# Shaping a nanobody against an AbrB/MazE/SpoVT family protein

The target is an AbrB/MazE/SpoVT family DNA-binding domain-containing protein from Methanosarcinales.

Target sequence: MVDNEVKDFINREDRDFRVCTSCSGPVLVPLDMARAKPSDIEIKVGDNTLFVSIVMARYTRRIHKSMLDQYMWLLENGQGCELD

Starting nanobody, numbered sequentially along the chain: QVQLQESGGGLVQAGGSLRLSCAASGRTFSYLAMGWFRQAPGKEREFVAAITGSGGRTNYADSVKGRFTISRDNAKNTVYLQMNSLKPEDTAVYYCAAGVILRSANDAKYWGQGTQVTVSS

All structures and shifts in binding described here are computer predictions, not measurements.

## CDR1 and CDR2 against the target's loops

Round 1. What happens with phenylalanine in place of the binder's Tyr31 and proline in place of Arg57?

Result: Predicted binding is weaker, so the starting nanobody remains the working design. Tyr31 in CDR1 rests against the target's Pro30, Asp32, Met33 and Leu75. Arg57 in CDR2 hydrogen-bonds to the target's Asn11 backbone and forms a salt bridge with Asp14. The changes remove a hydroxyl and a positive charge, but the variant cannot be placed reliably, and either could be responsible.

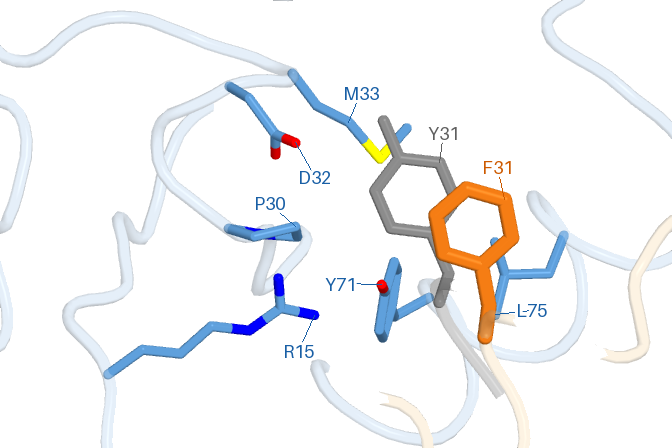
Phenylalanine in place of Tyr31 near the target's Pro30, Asp32, Met33 and Leu75, with the old side chain gray, the new one orange and target residues blue. The close-ups each come from a single predicted structure, whose polar contacts are dashed; the text goes by what most predictions agree on, which may be fewer bonds.

Round 2. How does the binder fare with histidine in place of Thr52 and threonine in place of Arg57?

Result: It scores below the working design and is dropped. Thr52 lies against the target's Arg12 and Glu13, where a ring may fit poorly, and threonine at 57 cannot make a salt bridge to Asp14. With no dependable pose, both explanations are tentative.

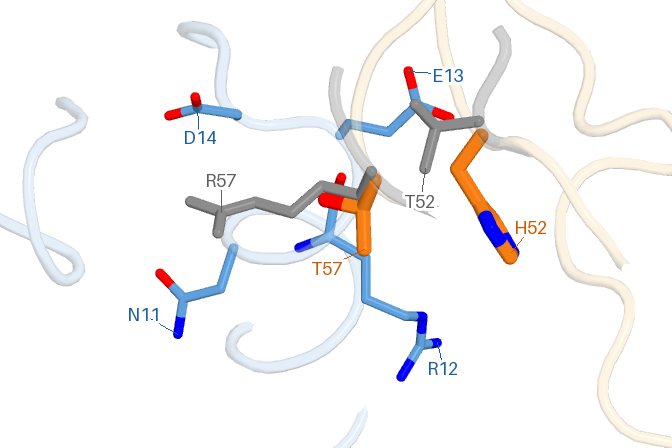
Histidine at 52 and threonine at 57, overlaid on the earlier pose beside target residues Asn11 to Asp14.

Round 3. What about glutamine in place of Tyr31 and alanine in place of Gly99?

Result: Predicted affinity is lower, and neither change is kept. Glutamine offers less surface than tyrosine to the target's Pro30, Met33 and Leu75. The binder's Gly99 has no consistent target contact, though a methyl group could alter CDR3's shape. The new binding arrangement is uncertain.

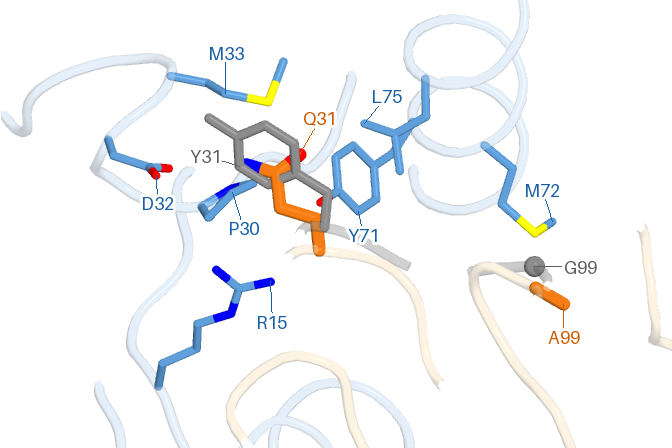
Glutamine at 31 and alanine at 99, with the target's Pro30, Met33, Met72 and Leu75.

## The Glu13 and Glu76 contacts

Round 4. What follows from serine in place of Gly53 and arginine in place of Lys109?

Result: The pair is predicted to strengthen binding and enters the working design. Gly53 reaches the target's Glu13 through a backbone hydrogen bond, whereas serine, with its small hydroxyl side chain, bonds to both Glu13 and Arg15. In CDR3, arginine preserves lysine's packing against the target's Met72 and its salt bridge to Glu76. The new bond may help, but the two changes are not tested separately.

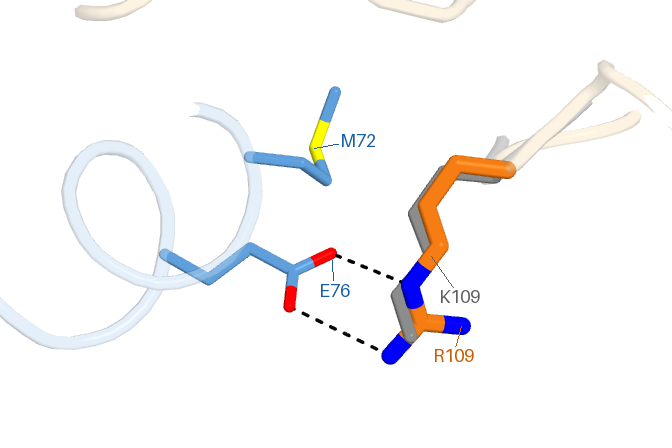
Arginine in place of Lys109 beside the target's Met72 and Glu76.

Round 5. How do valine in place of Tyr31 and arginine in place of Ser53 compare?

Result: This is a much poorer predicted binder, and it is set aside. No trustworthy pose emerges. Valine may be too short to span the target's Pro30, Met33 and Leu75, while arginine brings bulk and positive charge to a position that bonds to the target's own Arg15.

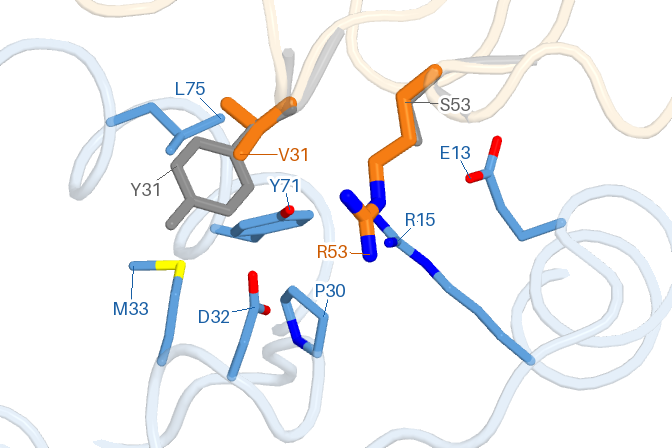
Valine at 31 and arginine at 53, overlaid on the earlier pose near the target's Glu13, Arg15, Met33 and Leu75.

Round 6. What is the effect of glycine in place of Tyr31 and tryptophan in place of Arg109?

Result: Predicted binding is far weaker, so both changes are discarded. Glycine leaves no side chain to cover the target's Met33 and Leu75, and tryptophan has no charge to pair with Glu76. Either loss could matter, although the variant's position on the target is unresolved.

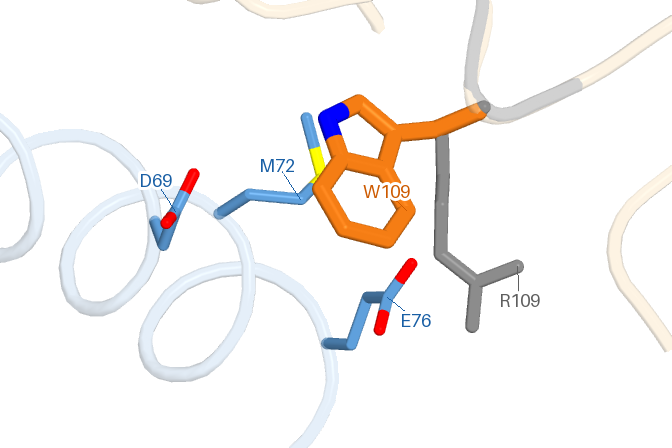
Tryptophan in place of Arg109, overlaid on the earlier pose near the target's Asp69, Met72 and Glu76.

Round 7. And with glutamine in place of Ser53 and methionine in place of Arg109?

Result: The variant scores well below the working design, which stands. Glutamine can hydrogen-bond but may be too long for serine's spot by the target's Glu13 and Arg15. Methionine could suit the target's Met72, yet offers Glu76 no salt bridge. There is no reliable structure to check either idea against.

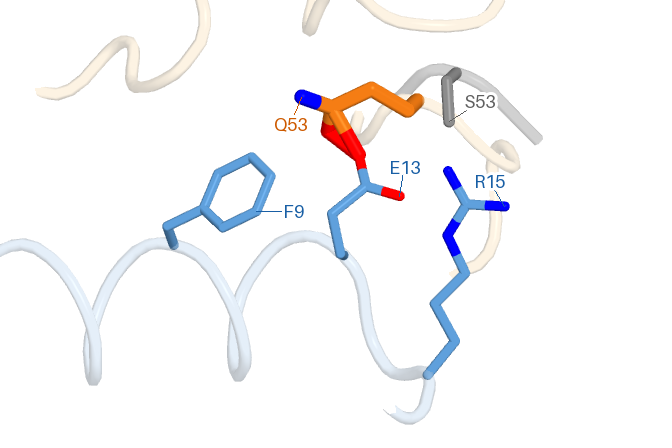
Glutamine in place of Ser53, with the target's Phe9, Glu13 and Arg15.

## CDR2 along Arg12 to Arg15, and its neighbours

Round 8. What comes of phenylalanine in place of Leu32, serine in place of Thr52 and arginine in place of Gly56?

Result: Predicted affinity is higher, and all three carry forward. Where Gly56 has no lasting contact, arginine lies against the target's Asp14, bonds to its backbone and pairs with its charge. The other two make lighter contact than their predecessors: Phe32 grazes the target's Leu75 instead of packing against Met72, and Ser52 only brushes Arg12 and Glu13.

Elsewhere, the binder's Tyr31 gains a hydrogen bond to the target's Asp32, and Ile101 takes up contact with Met72 as Arg109 loses it. Arg56 is a plausible contributor, but its share is not isolated.

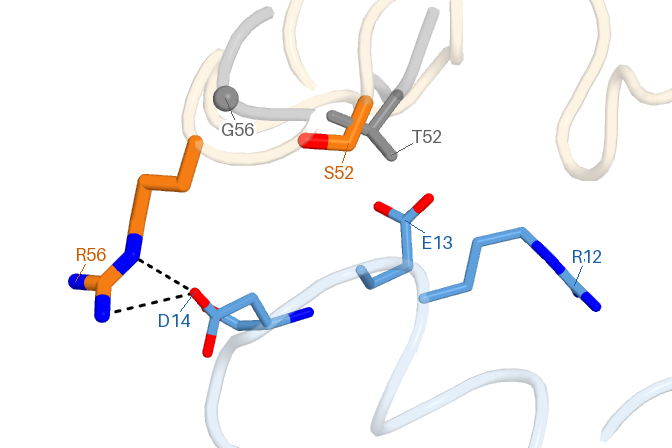
Serine at 52 and arginine at 56 beside the target's Arg12, Glu13 and Asp14.

Round 9. How does the design respond to methionine in place of Tyr31 and lysine in place of Ser52?

Result: These changes are predicted to weaken binding sharply and are not retained. Methionine is hydrophobic but cannot donate tyrosine's hydrogen bond to the target's Asp32. Lysine puts a long, positive side chain near the target's Arg12, perhaps crowding or repelling it. The modelled pose is too doubtful to say.

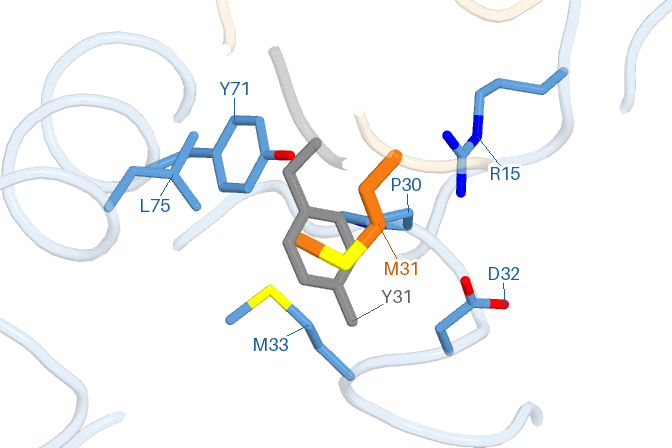
Methionine in place of Tyr31 near the target's Pro30, Asp32, Met33 and Leu75.

Round 10. What happens with arginine in place of Ser53, proline in place of Val100 and valine in place of Ile101?

Result: Predicted affinity is much lower, leaving the working design as it is. In CDR3, Val100 and Ile101 cover the target's Phe9 and Met72, with Val100 also meeting Tyr71. Proline restricts the backbone and valine shortens the reach at 101, so this hydrophobic packing may suffer. Arginine at 53 again accompanies a complex that cannot be modelled with confidence.

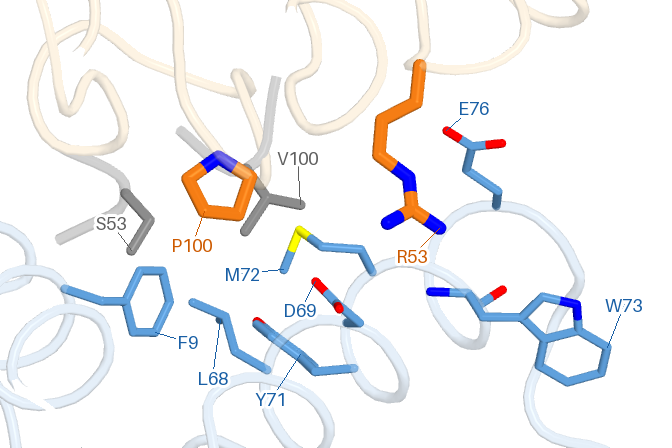
Proline at 100 and arginine at 53, with target residues including Phe9, Leu68, Tyr71 and Met72.

Round 11. What about threonine in place of Ser54 and lysine in place of Arg57?

Result: This is a better predicted binder and becomes the working design. Threonine trades serine's hydrogen bond to the target's Glu13 backbone for packing against Arg15. Lysine stays positive and keeps touching the target's Asp14, but lacks arginine's bond to the Asn11 backbone in this model. With hydrogen bonds lost, the contacts do not readily explain the gain.

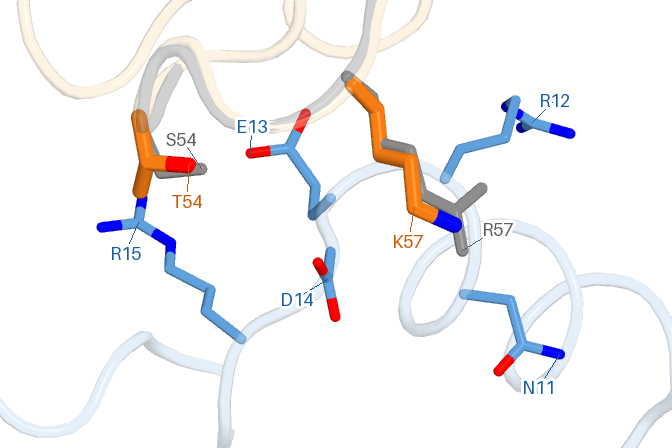
Threonine at 54 and lysine at 57 along target residues Asn11 to Arg15.

Round 12. How does the binder fare with aspartate in place of Lys57 and glutamine in place of Tyr110?

Result: It scores far below the working design and is dropped. Aspartate touches the target's Arg12 instead of Asp14, and glutamine loses Tyr110's faint contact with Glu76. The binder gains contacts from Thr54 to the target's Glu13 backbone, Arg56 to Asp14 and Ile101 to Leu68, but they do not compensate. A negative charge near Asp14 is a likely liability, though Gln110 may contribute.

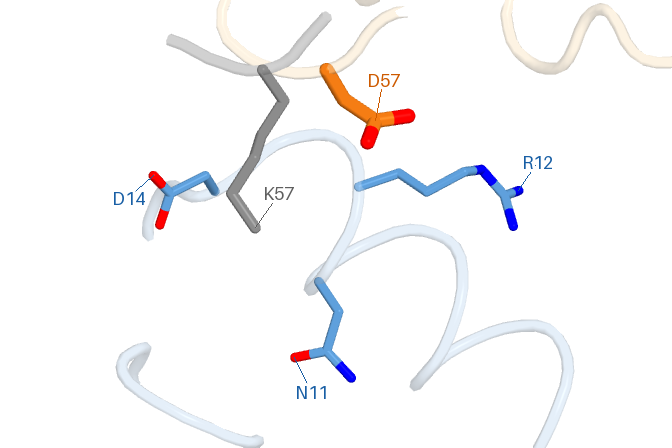
Aspartate in place of Lys57 beside the target's Asn11, Arg12 and Asp14.

## The surface around Phe9, Met33 and Leu75

Round 13. What follows from glutamate in place of Tyr31 and glutamine in place of Val100?

Result: Predicted binding is much weaker, and neither change stays. Glutamate may repel the target's Asp32, tyrosine's hydrogen-bond partner. Glutamine would bring a polar amide to the largely hydrophobic surface of the target's Phe9, Tyr71 and Met72. No convincing pose is available to distinguish these effects.

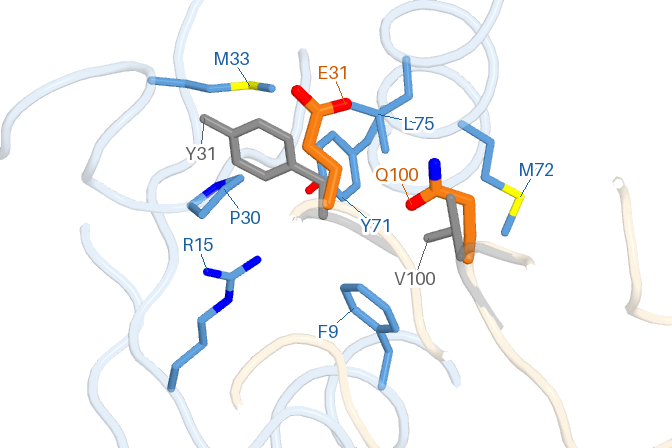
Glutamate at 31 and glutamine at 100, overlaid on the earlier pose near the target's Phe9, Met33, Tyr71 and Met72.

Round 14. What is the effect of aspartate in place of Tyr31 and leucine in place of Ser53?

Result: The pair is predicted to weaken binding greatly and is set aside. Aspartate is short and shares the charge of the target's Asp32. Leucine is bulkier than serine and has no hydroxyl for the target's Glu13 or Arg15. Both look chemically mismatched, though the variant's placement is uncertain.

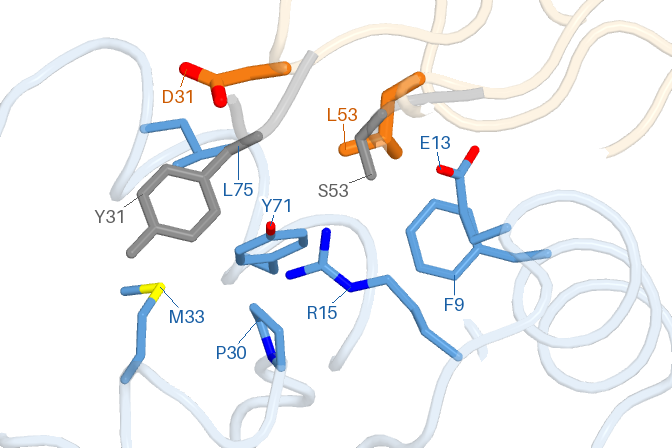
Aspartate at 31 and leucine at 53, with the target's Glu13, Arg15, Pro30 and Met33.

Round 15. And with leucine in place of both Tyr31 and Ile101?

Result: Predicted affinity is far lower, so the working design holds. Leucine at 31 has no polar tip for the target's Asp32, and at 101 it moves the branch point of a side chain resting on Phe9 and Met72. The pose is unreliable, but keeping both positions hydrophobic appears insufficient.

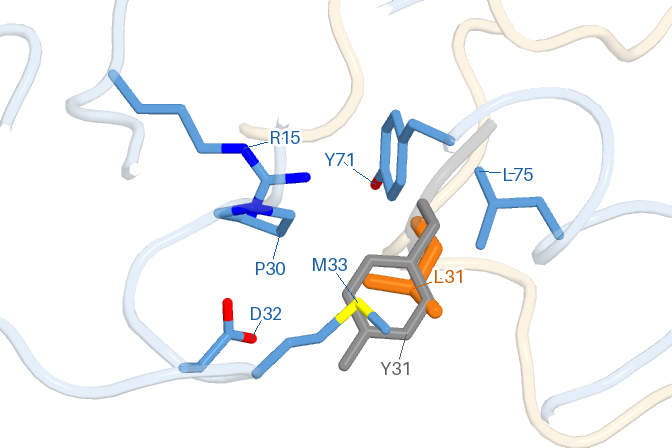
Leucine in place of Tyr31 near the target's Pro30, Asp32, Met33 and Leu75.

Round 16. What comes of proline in place of Phe32 and histidine in place of Ser52?

Result: The variant is a far poorer predicted binder and is discarded. The nanobody shifts on the target. Pro32 touches the target's Phe9, Glu13 and Met72 as well as Phe32's partner, Leu75. His52 keeps serine's contact with Glu13, adds a hydrogen bond to it and meets Arg12.

The binder's Arg27 and Asn59 also gain hydrogen bonds, but Tyr31 moves toward the target's Met72 and loses Pro30 and Asp32. The extra contacts may not make up for that displacement.

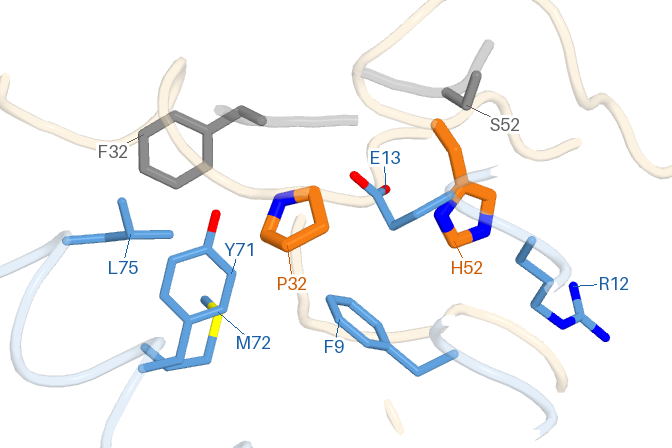
Proline at 32 and histidine at 52, with the target's Phe9, Arg12, Glu13, Met72 and Leu75.

Round 17. How do arginine in place of Tyr31 and phenylalanine in place of Val100 compare?

Result: Predicted binding is stronger, and both join the working design. Arginine gives up the target's Pro30, keeps Met33 and Leu75, and replaces the hydrogen bond to Asp32 with a salt bridge, despite lying near the like-charged Arg15. Phenylalanine retains valine's contacts with the target's Phe9, Tyr71 and Met72 and extends to Leu68 and Leu75.

The binder's Phe32 now meets Met72, while Ile101 leaves it for Asp8 and Arg12. Charge pairing and fuller hydrophobic coverage could both help, and neither change can take sole credit.

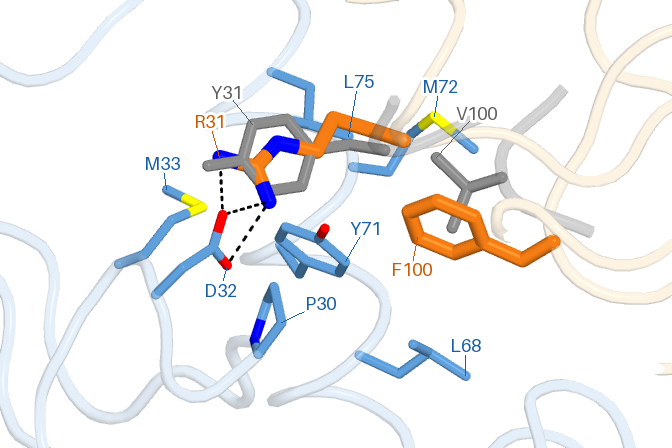
Arginine at 31 and phenylalanine at 100 among the target's Asp32, Met33, Leu68, Tyr71, Met72 and Leu75.

Round 18. What happens with leucine in place of Ile101, leucine in place of Arg109 and histidine in place of Tyr110?

Result: The variant scores below the working design and is not kept. Leu101 still touches the target's Asp8 and Phe9, adds Glu5, and swaps packing against Arg12 for a backbone hydrogen bond to it. His110 preserves the hydrogen bond that Tyr110 now makes to the target's Glu76. Leu109 keeps Met72 but forfeits the Glu76 salt bridge, a plausible cost. The binder's Phe32 and Arg103 also lose their packing against Met72 and Arg12, respectively.

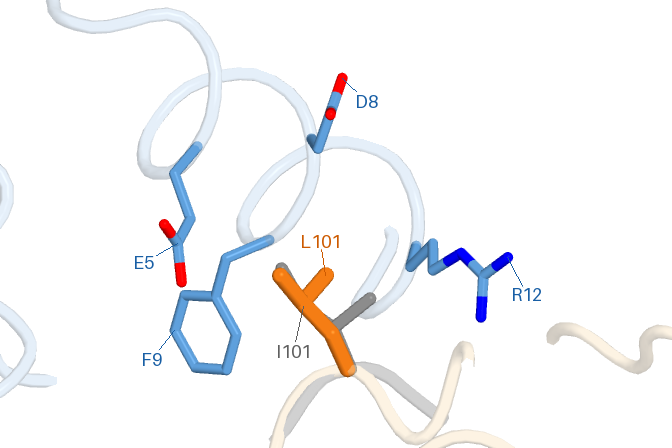
Leucine in place of Ile101 beside the target's Glu5, Asp8, Phe9 and Arg12.

## What this target wants from a binder

The best design comes from round 17 and includes the changes from rounds 4, 8 and 11. Its predicted binding is far stronger than the starting nanobody's, and its interface is modelled with confidence.

Final sequence: QVQLQESGGGLVQAGGSLRLSCAASGRTFSRFAMGWFRQAPGKEREFVAAISSTGRKTNYADSVKGRFTISRDNAKNTVYLQMNSLKPEDTAVYYCAAGFILRSANDARYWGQGTQVTVSS

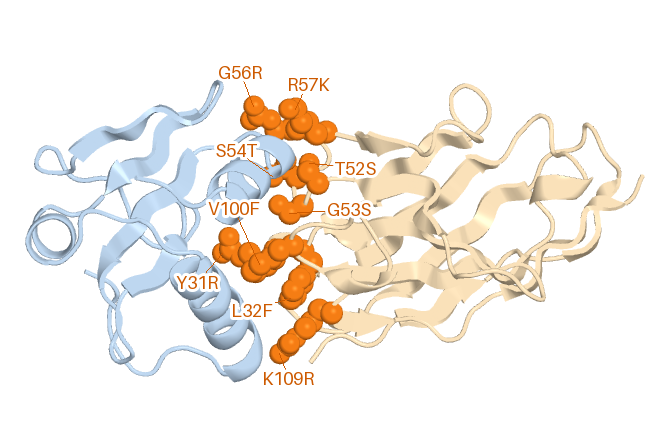
The whole final complex, with the target pale blue, the binder pale orange and side chains that differ from the start as orange spheres.

The predictions favor hydrophobic coverage of the target's Phe9, Leu68, Tyr71, Met72 and Leu75, supplied by the binder's Phe100 with help from Phe32 and Ile101. Around it, they favor positive side chains facing acidic target residues: Arg31 at Asp32, Arg103 at Asp8, Arg109 at Glu76, and Arg56 and Lys57 near Asp14.

Binder position 31 seems to need a long side chain that can both pack against the target's Met33 and Leu75 and donate a hydrogen bond to Asp32, as tyrosine and arginine can. Positions 52 to 54 appear to suit small hydroxyl-bearing residues along the target's Glu13 and Arg15.

The predictions disfavor bulk at binder positions 52 and 53, acidic residues at 31 and 57, short or purely hydrophobic residues at 31, loss of the positive charge at 109, and proline at 32, 57 or 100. Because every round combines changes, these preferences are inferred from patterns across variants.